# Side-chain swaps in a nanobody against a penicillinase repressor

This site on a penicillinase repressor from Actinomycetota posed a mixed chemical problem. Nonpolar side chains on a helix and neighbouring strands lay among acidic and basic residues and exposed backbone, so a binder had to cover greasy surface without leaving polar groups stranded. The binder was a 114-residue nanobody (VHH), and each variant was made from the best design so far and compared with it. All structures and binding effects described here came from computation, not from measurement.

Target sequence: MRREPGALESAVVGVLSDQAPMTVEQVRAALGEELAYTTVMTALVRLTQKGLVERVRAGRAHRYSLVVAADELPAFQAALRMRRELDSRAGRADVLANFVAGLGPEDEAVLRQLLDDSASDDSRSH

Starting nanobody: DVQLQESGGGLVQAGGSLRLSCAASGSIFSFITMGWWRQAPGKEREFVARIILPGRKNLADSVKGRFTISIDSAENTLALQMNRLKPEDTAVYYCFANDGEQYWGQGTQVTVSS

Computed backbone of the complex, before any changes:
């Protein structure tokens, strides 16, 4: 059991990757620990607030599922943090310019390919 | 508070097409994800399509190749193009958005007759 902040959140992600979509009680039961319902619910709410988990109403309860596959979550969360940095600053273009200037050849090639793919999906491009 | 408004639902013959739109009260680019869910009578609401971090798209297997999700930045709308519709696509379609808080539209009815 890890002592780091978010250890419960990591365990919840693991359960959701196996069995989502799940209710709070289903997640609590799958964790196999004596956890309070509100403790599990708080973790799910925090994951939802971070944008990593989505909640849908299913009958009388909400069910939770991951936005991306669990193995993609570290990269997805990192991308969300990067976006917050851009959104919090005046001079967004300068931040992007400095970021791009620091890229190595492999990362530059990946970025170019991703941007080319995104442009081909644009509905306004004909 | 964010408000989402769907439009474009209606009655269509099997094999036909419809285009759903979702207008948002704030900038669509402030969201982490936007998408579409649907609910048929007596069924649970189910995922249809999602856009993640402007451009990355996921579609449910049952609609891949038939439905296309897109953002119209000029109109500030999310769209769902639905082609080759089947009777099993009949449902209320809900626009969904997530910025750390989750927002749902009121839904628009799509009915596909055989």

Numbering ran sequentially along each chain, not by an antibody scheme. In the starting model, binder I32, I52 and L53 covered the target's helical F76 and L80, while binder R50 and R56 formed salt bridges with target E54 and E72. Binder Q102 hydrogen-bonded to the backbone of a target strand, and the framework's W37 and W104 rested on target V56.

## CDR2 beside the target helix

The first variant swapped I to L at position 52 in CDR2, where isoleucine lay against target V67 and F76. The predicted change in binding was essentially none, and the starting design was retained. Leucine kept both contacts, suggesting that either isomer fitted in this setting. Elsewhere, binder I32 gained contact with target G51, and binder T33 lost its hydrogen bond to target E54.

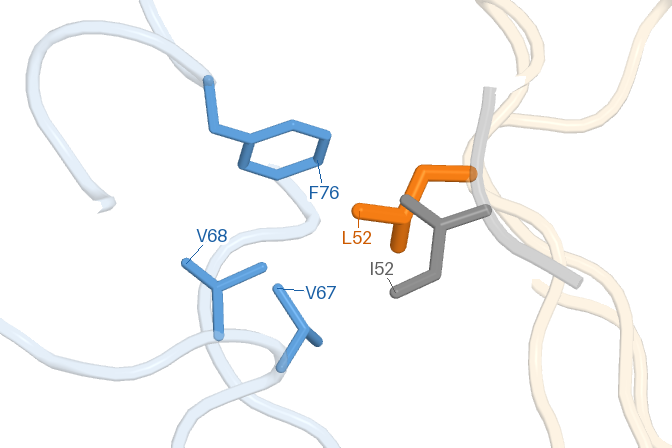
I to L at position 52, with the old side chain in gray, the new one in orange and target V67, V68 and F76 in blue. In every panel, a dashed line is a polar contact in that particular model; a bond that most other predictions lack is treated as absent in the text.

The same isoleucine, beside target V67 and F76, was next changed by a swap of I to Y at position 52. With this swap, the nanobody was expected to bind worse, so isoleucine stayed. No reliable bound arrangement emerged. Tyrosine's larger ring and polar hydroxyl may have been hard to accommodate on this nonpolar patch.

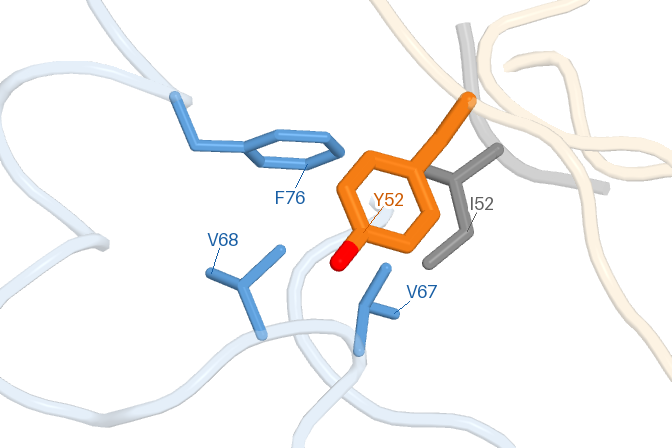
I to Y at position 52, with target V67, V68 and F76.

A swap of R to L at position 56 replaced the CDR2 arginine that paired with target E72. Versus the best design so far, the variant was predicted to bind worse and was set aside. It could not be placed on the target with confidence. Leucine carries no charge, so loss of the salt bridge was the likely cost.

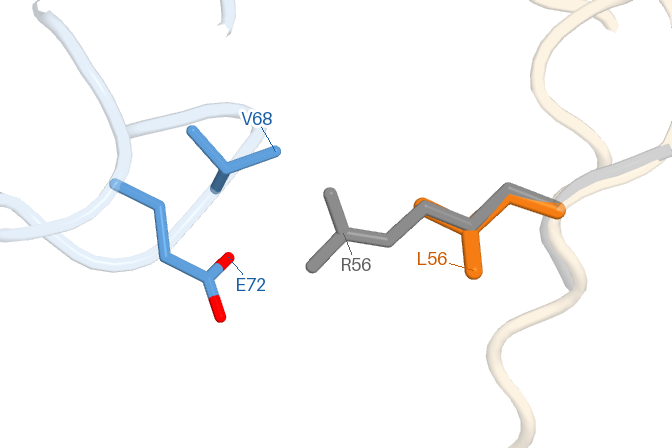
R to L at position 56, laid onto the earlier design's pose, with target V68 and E72.

## The CDR loops across the strand and helix

In CDR3, F to L at position 96 replaced a ring that rested against target E54. The predicted outcome was no appreciable change in affinity, and the swap was not kept. Leucine only grazed target E54, which suggested that the ring's contact with this acidic residue had contributed little.

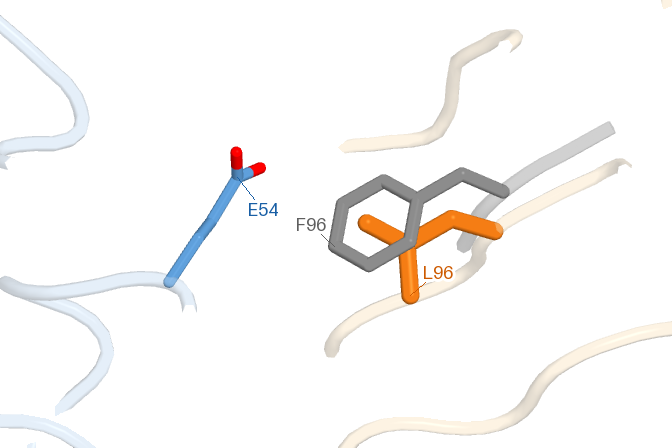
F to L at position 96, with target E54.

In CDR1, I to G at position 32 replaced a side chain in contact with target L80. Grafting this swap onto the best design so far greatly loosened its modelled grip, and isoleucine was retained. The bound geometry became uncertain. Glycine probably both gave up nonpolar contact with the helix and made the loop more flexible.

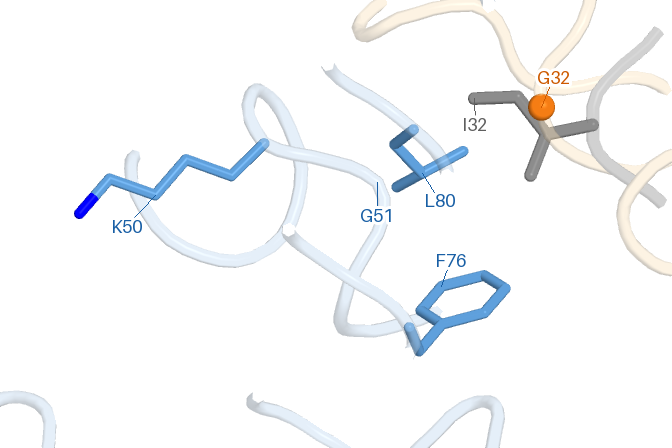
I to G at position 32, with target K50, G51, F76 and L80.

One variant combined P to A at position 54 in CDR2 with N to L at position 98 in CDR3. The proline had brushed target R83, and the asparagine had made only glancing contact with target T48, G51, V53 and E54. The computed change in binding was an increase, and both swaps were carried forward. Binder L98 settled against target G51, whereas binder A54 had no consistent partner. Binder T33 lost its hydrogen bond to target E54, and binder Q102 its contact with target T48. Leucine may have usefully covered the surface left open by a target glycine, but neither swap was tested alone, so the gain belonged to the pair.

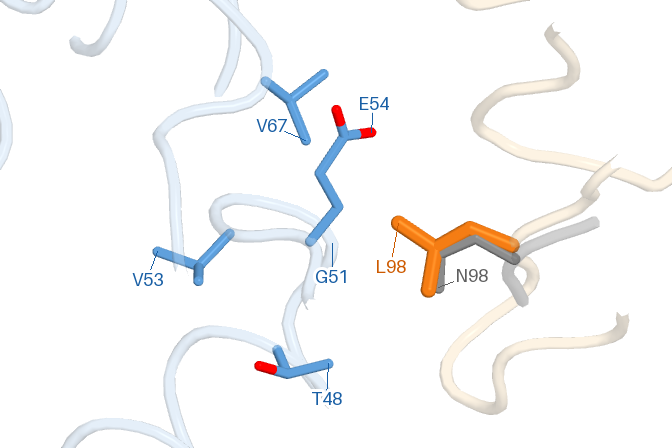
N to L at position 98, with target T48, G51, V53, E54 and V67.

On this new background, I to L at position 52 was tried again, with isoleucine still touching target V67 and F76. If made here, the swap was expected to leave the nanobody binding far worse, and it was discarded. The model gave no dependable pose, so contacts could not explain the contrast with the earlier neutral result. The changes at binder positions 54 and 98 may have made the interface less tolerant of a differently branched side chain.

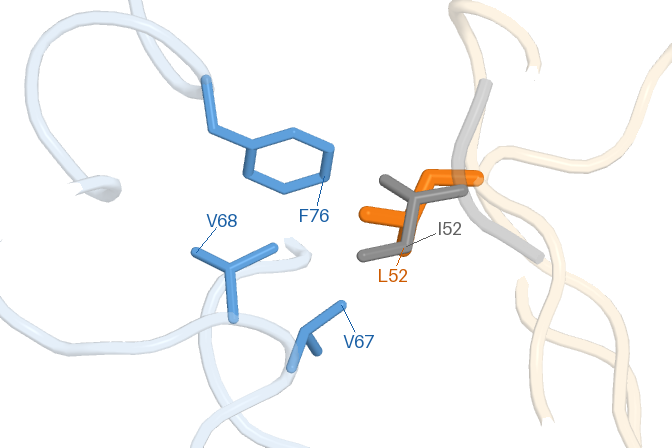
I to L at position 52, with target V67, V68 and F76.

Next came F to P at position 96, where the phenylalanine still leaned on target E54. Versus the best design so far, this variant was predicted to bind better, and proline was adopted. It made no lasting target contact itself, but binder L98 now reached target E54, and binder W104 hydrogen-bonded to the backbone of target R55. Because leucine had brought no gain here, albeit on an earlier background, removing the ring seemed an insufficient explanation. Proline's restricted backbone may instead have positioned the neighbouring residues.

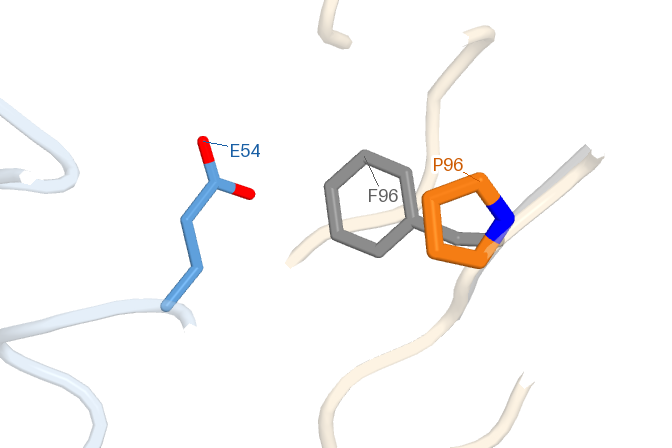
F to P at position 96, with target E54.

## CDR3 near target T48 to G51, with CDR1 and CDR2

The swap of G to P at position 100 altered a CDR3 glycine that lightly touched target T48 and Q49. The predicted outcome was a large loss of affinity, so glycine stayed. Proline made contact with target Q49, but binder L98 left target E54, and target R55 lost both its packing with binder Q102 and its backbone hydrogen bond with binder W104. The loop probably needed a conformation that glycine allowed and proline did not.

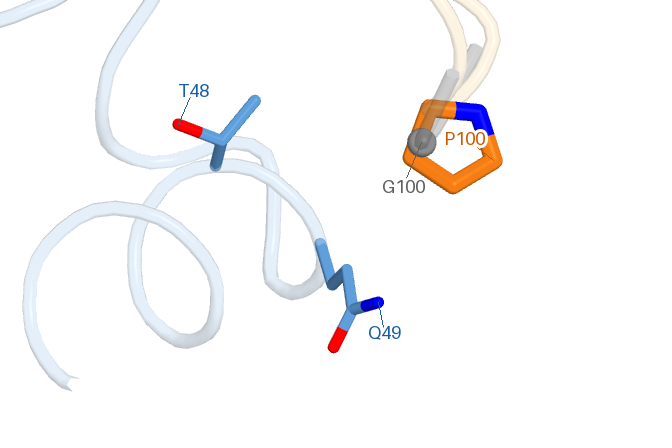
G to P at position 100, with target T48 and Q49.

Another variant joined I to L at position 52 with L to N at position 98. The isoleucine had contacted target V67 and F76, and the leucine target G51 and E54. Grafting the pair onto the best design so far loosened its predicted grip, and neither swap was kept. Binder L52 held the same partners and N98 hydrogen-bonded to the backbone of target T48, but the nanobody shifted. CDR2 gained contacts with target V67, A79 and R83, while binder I32 and L53 came away from target F76 and binder F29 lost its backbone hydrogen bond to target R83. Poorer coverage of target F76 may have outweighed the gains, although the two swaps' effects could not be separated.

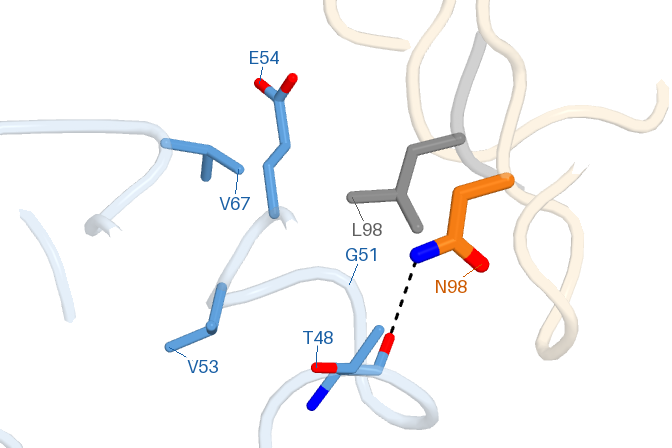
L to N at position 98, with target T48, G51, V53, E54 and V67.

A single swap of L to P at position 98 then replaced the leucine lying against target G51 and E54. The computed change in binding was a large decrease, and leucine remained. No trustworthy complex was obtained. Proline has less reach than leucine and lacks a backbone NH, so it may have sacrificed packing while distorting CDR3.

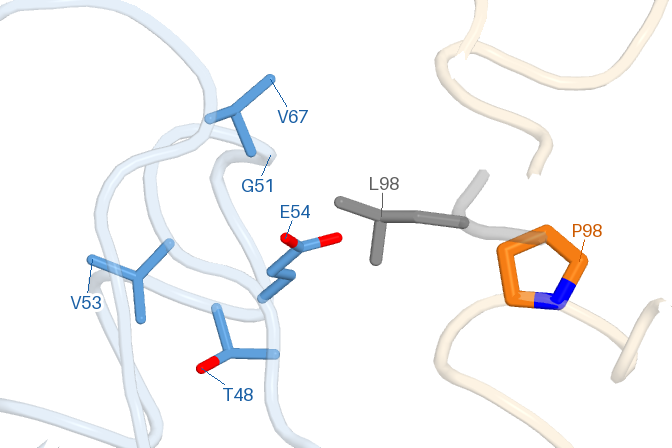
L to P at position 98, with target T48, G51, V53, E54 and V67.

The glycine skimming target T48 and Q49 was revisited with G to I at position 100. With isoleucine there, the nanobody was expected to bind far worse, and the variant was dropped. Its position on the target was unresolved. Like proline, the beta-branched isoleucine adds bulk and restricts the backbone, consistent with a need for glycine's small size or freedom.

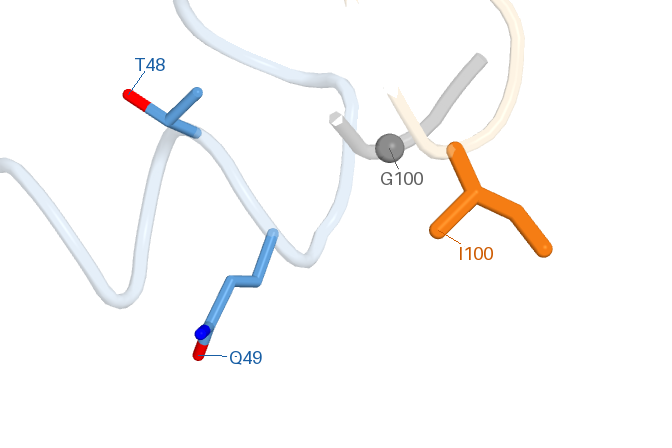
G to I at position 100, with target T48 and Q49.

I to R at position 32 was then combined with G to R at position 100. By this stage the isoleucine touched target G51, F76 and L80, while the glycine barely reached target T48 and Q49. Versus the best design so far, the variant was predicted to bind far worse and was rejected. No convincing docking geometry was found. A charge on the nonpolar helix patch, a long side chain in place of the CDR3 glycine, or both could have been responsible.

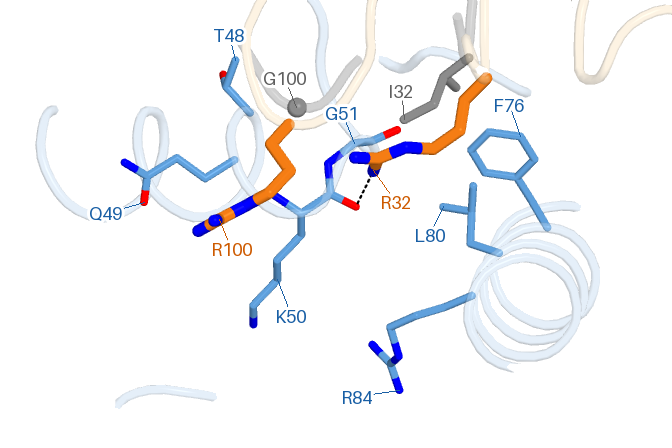
I to R at position 32 and G to R at position 100, with target T48, Q49, K50, G51, F76, L80 and R84.

## CDR2 around target E54 and V67

The swap of R to V at position 50 replaced the CDR2 arginine that formed a salt bridge with target E54. The predicted outcome was a large loss of affinity, and arginine was retained. The variant had no well-defined bound pose. Short, neutral valine presumably could neither reach the carboxylate nor offset its charge.

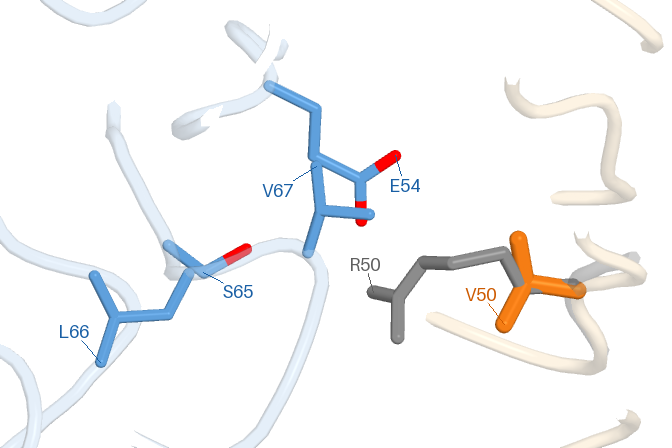
R to V at position 50, laid onto the earlier design's pose, with target E54, S65, L66 and V67.

Further along CDR2, N to K at position 58 changed a residue in marginal contact with target V67. Grafting this swap onto the best design so far improved its modelled grip, and lysine was carried forward. It formed a salt bridge with target D18, whose backbone also accepted a hydrogen bond from binder R50. Binder F47 met target Q19, and binder T33 gained contact with target E54 as binder L98 lost it. Lysine's length and positive charge probably brought this target loop into the interface.

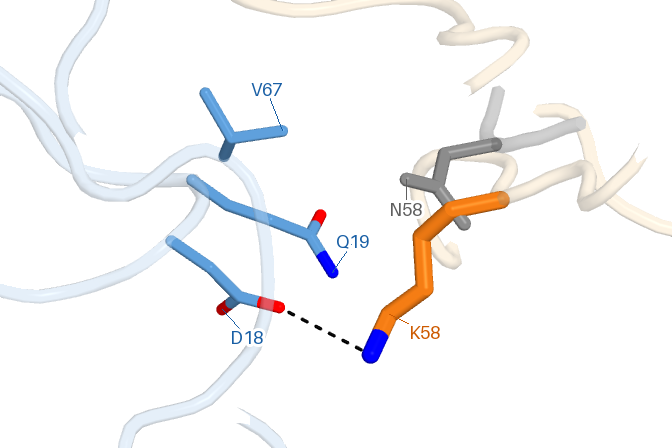
N to K at position 58, with target D18, Q19 and V67.

R to D at position 50 replaced an arginine that now paired with target E54, lay against target E54 and V67, and hydrogen-bonded to the backbones of target D18 and V67. The computed change in binding was a large decrease, and the swap was not kept. Aspartate placed a negative charge near target E54, and binder T33, W37 and F47 lost their respective contacts with target E54, P21 and Q19. Repulsion probably contributed, but neutral valine had also fared badly, pointing to the loss of arginine's own interactions.

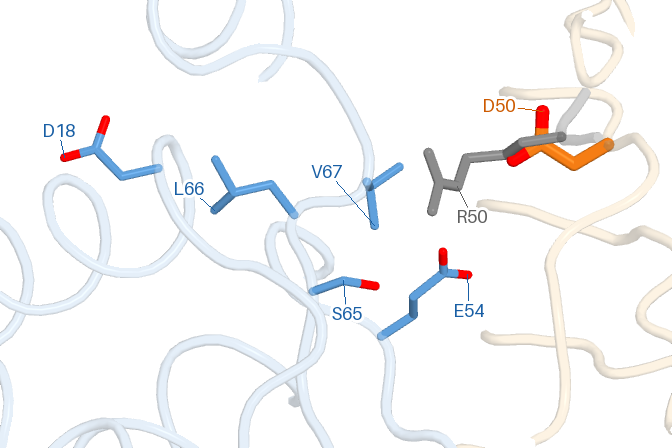
R to D at position 50, with target D18, E54, S65, L66 and V67.

## The whole interface

The best design overall carried P to A at position 54, N to K at position 58, F to P at position 96 and N to L at position 98. It was predicted to bind far better than the starting nanobody, and its interface was modelled with moderate confidence.

Final nanobody: DVQLQESGGGLVQAGGSLRLSCAASGSIFSFITMGWWRQAPGKEREFVARIILAGRKKLADSVKGRFTISIDSAENTLALQMNRLKPEDTAVYYCPALDGEQYWGQGTQVTVSS

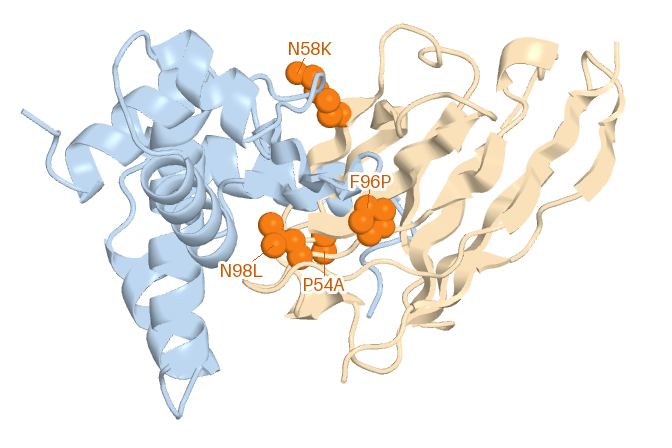
The whole final complex, with the target in pale blue, the binder in pale orange and side chains that differ from the start as orange spheres.

The predictions favored long, positively charged binder side chains opposite the target's acids: R50 for target E54, K58 for target D18 and R56 for target E72, although that last pairing was not among the final model's contacts. Over target V67, F76 and L80, they favored aliphatic residues, with isoleucine at binder positions 32 and 52. In CDR3, they favored proline at 96, glycine at 100 and leucine at 98, which had arrived together with alanine at 54 in CDR2. Binder W37, L53, Q102 and W104 also carried contacts but were never varied.

The predictions argued against removing or reversing the charges of the CDR2 arginines, stripping the side chain from binder position 32, enlarging positions 52 or 100, and placing proline at 98. Even a conservative swap depended on its surroundings, since leucine at binder position 52 was computed to be neutral in one background and very costly in another.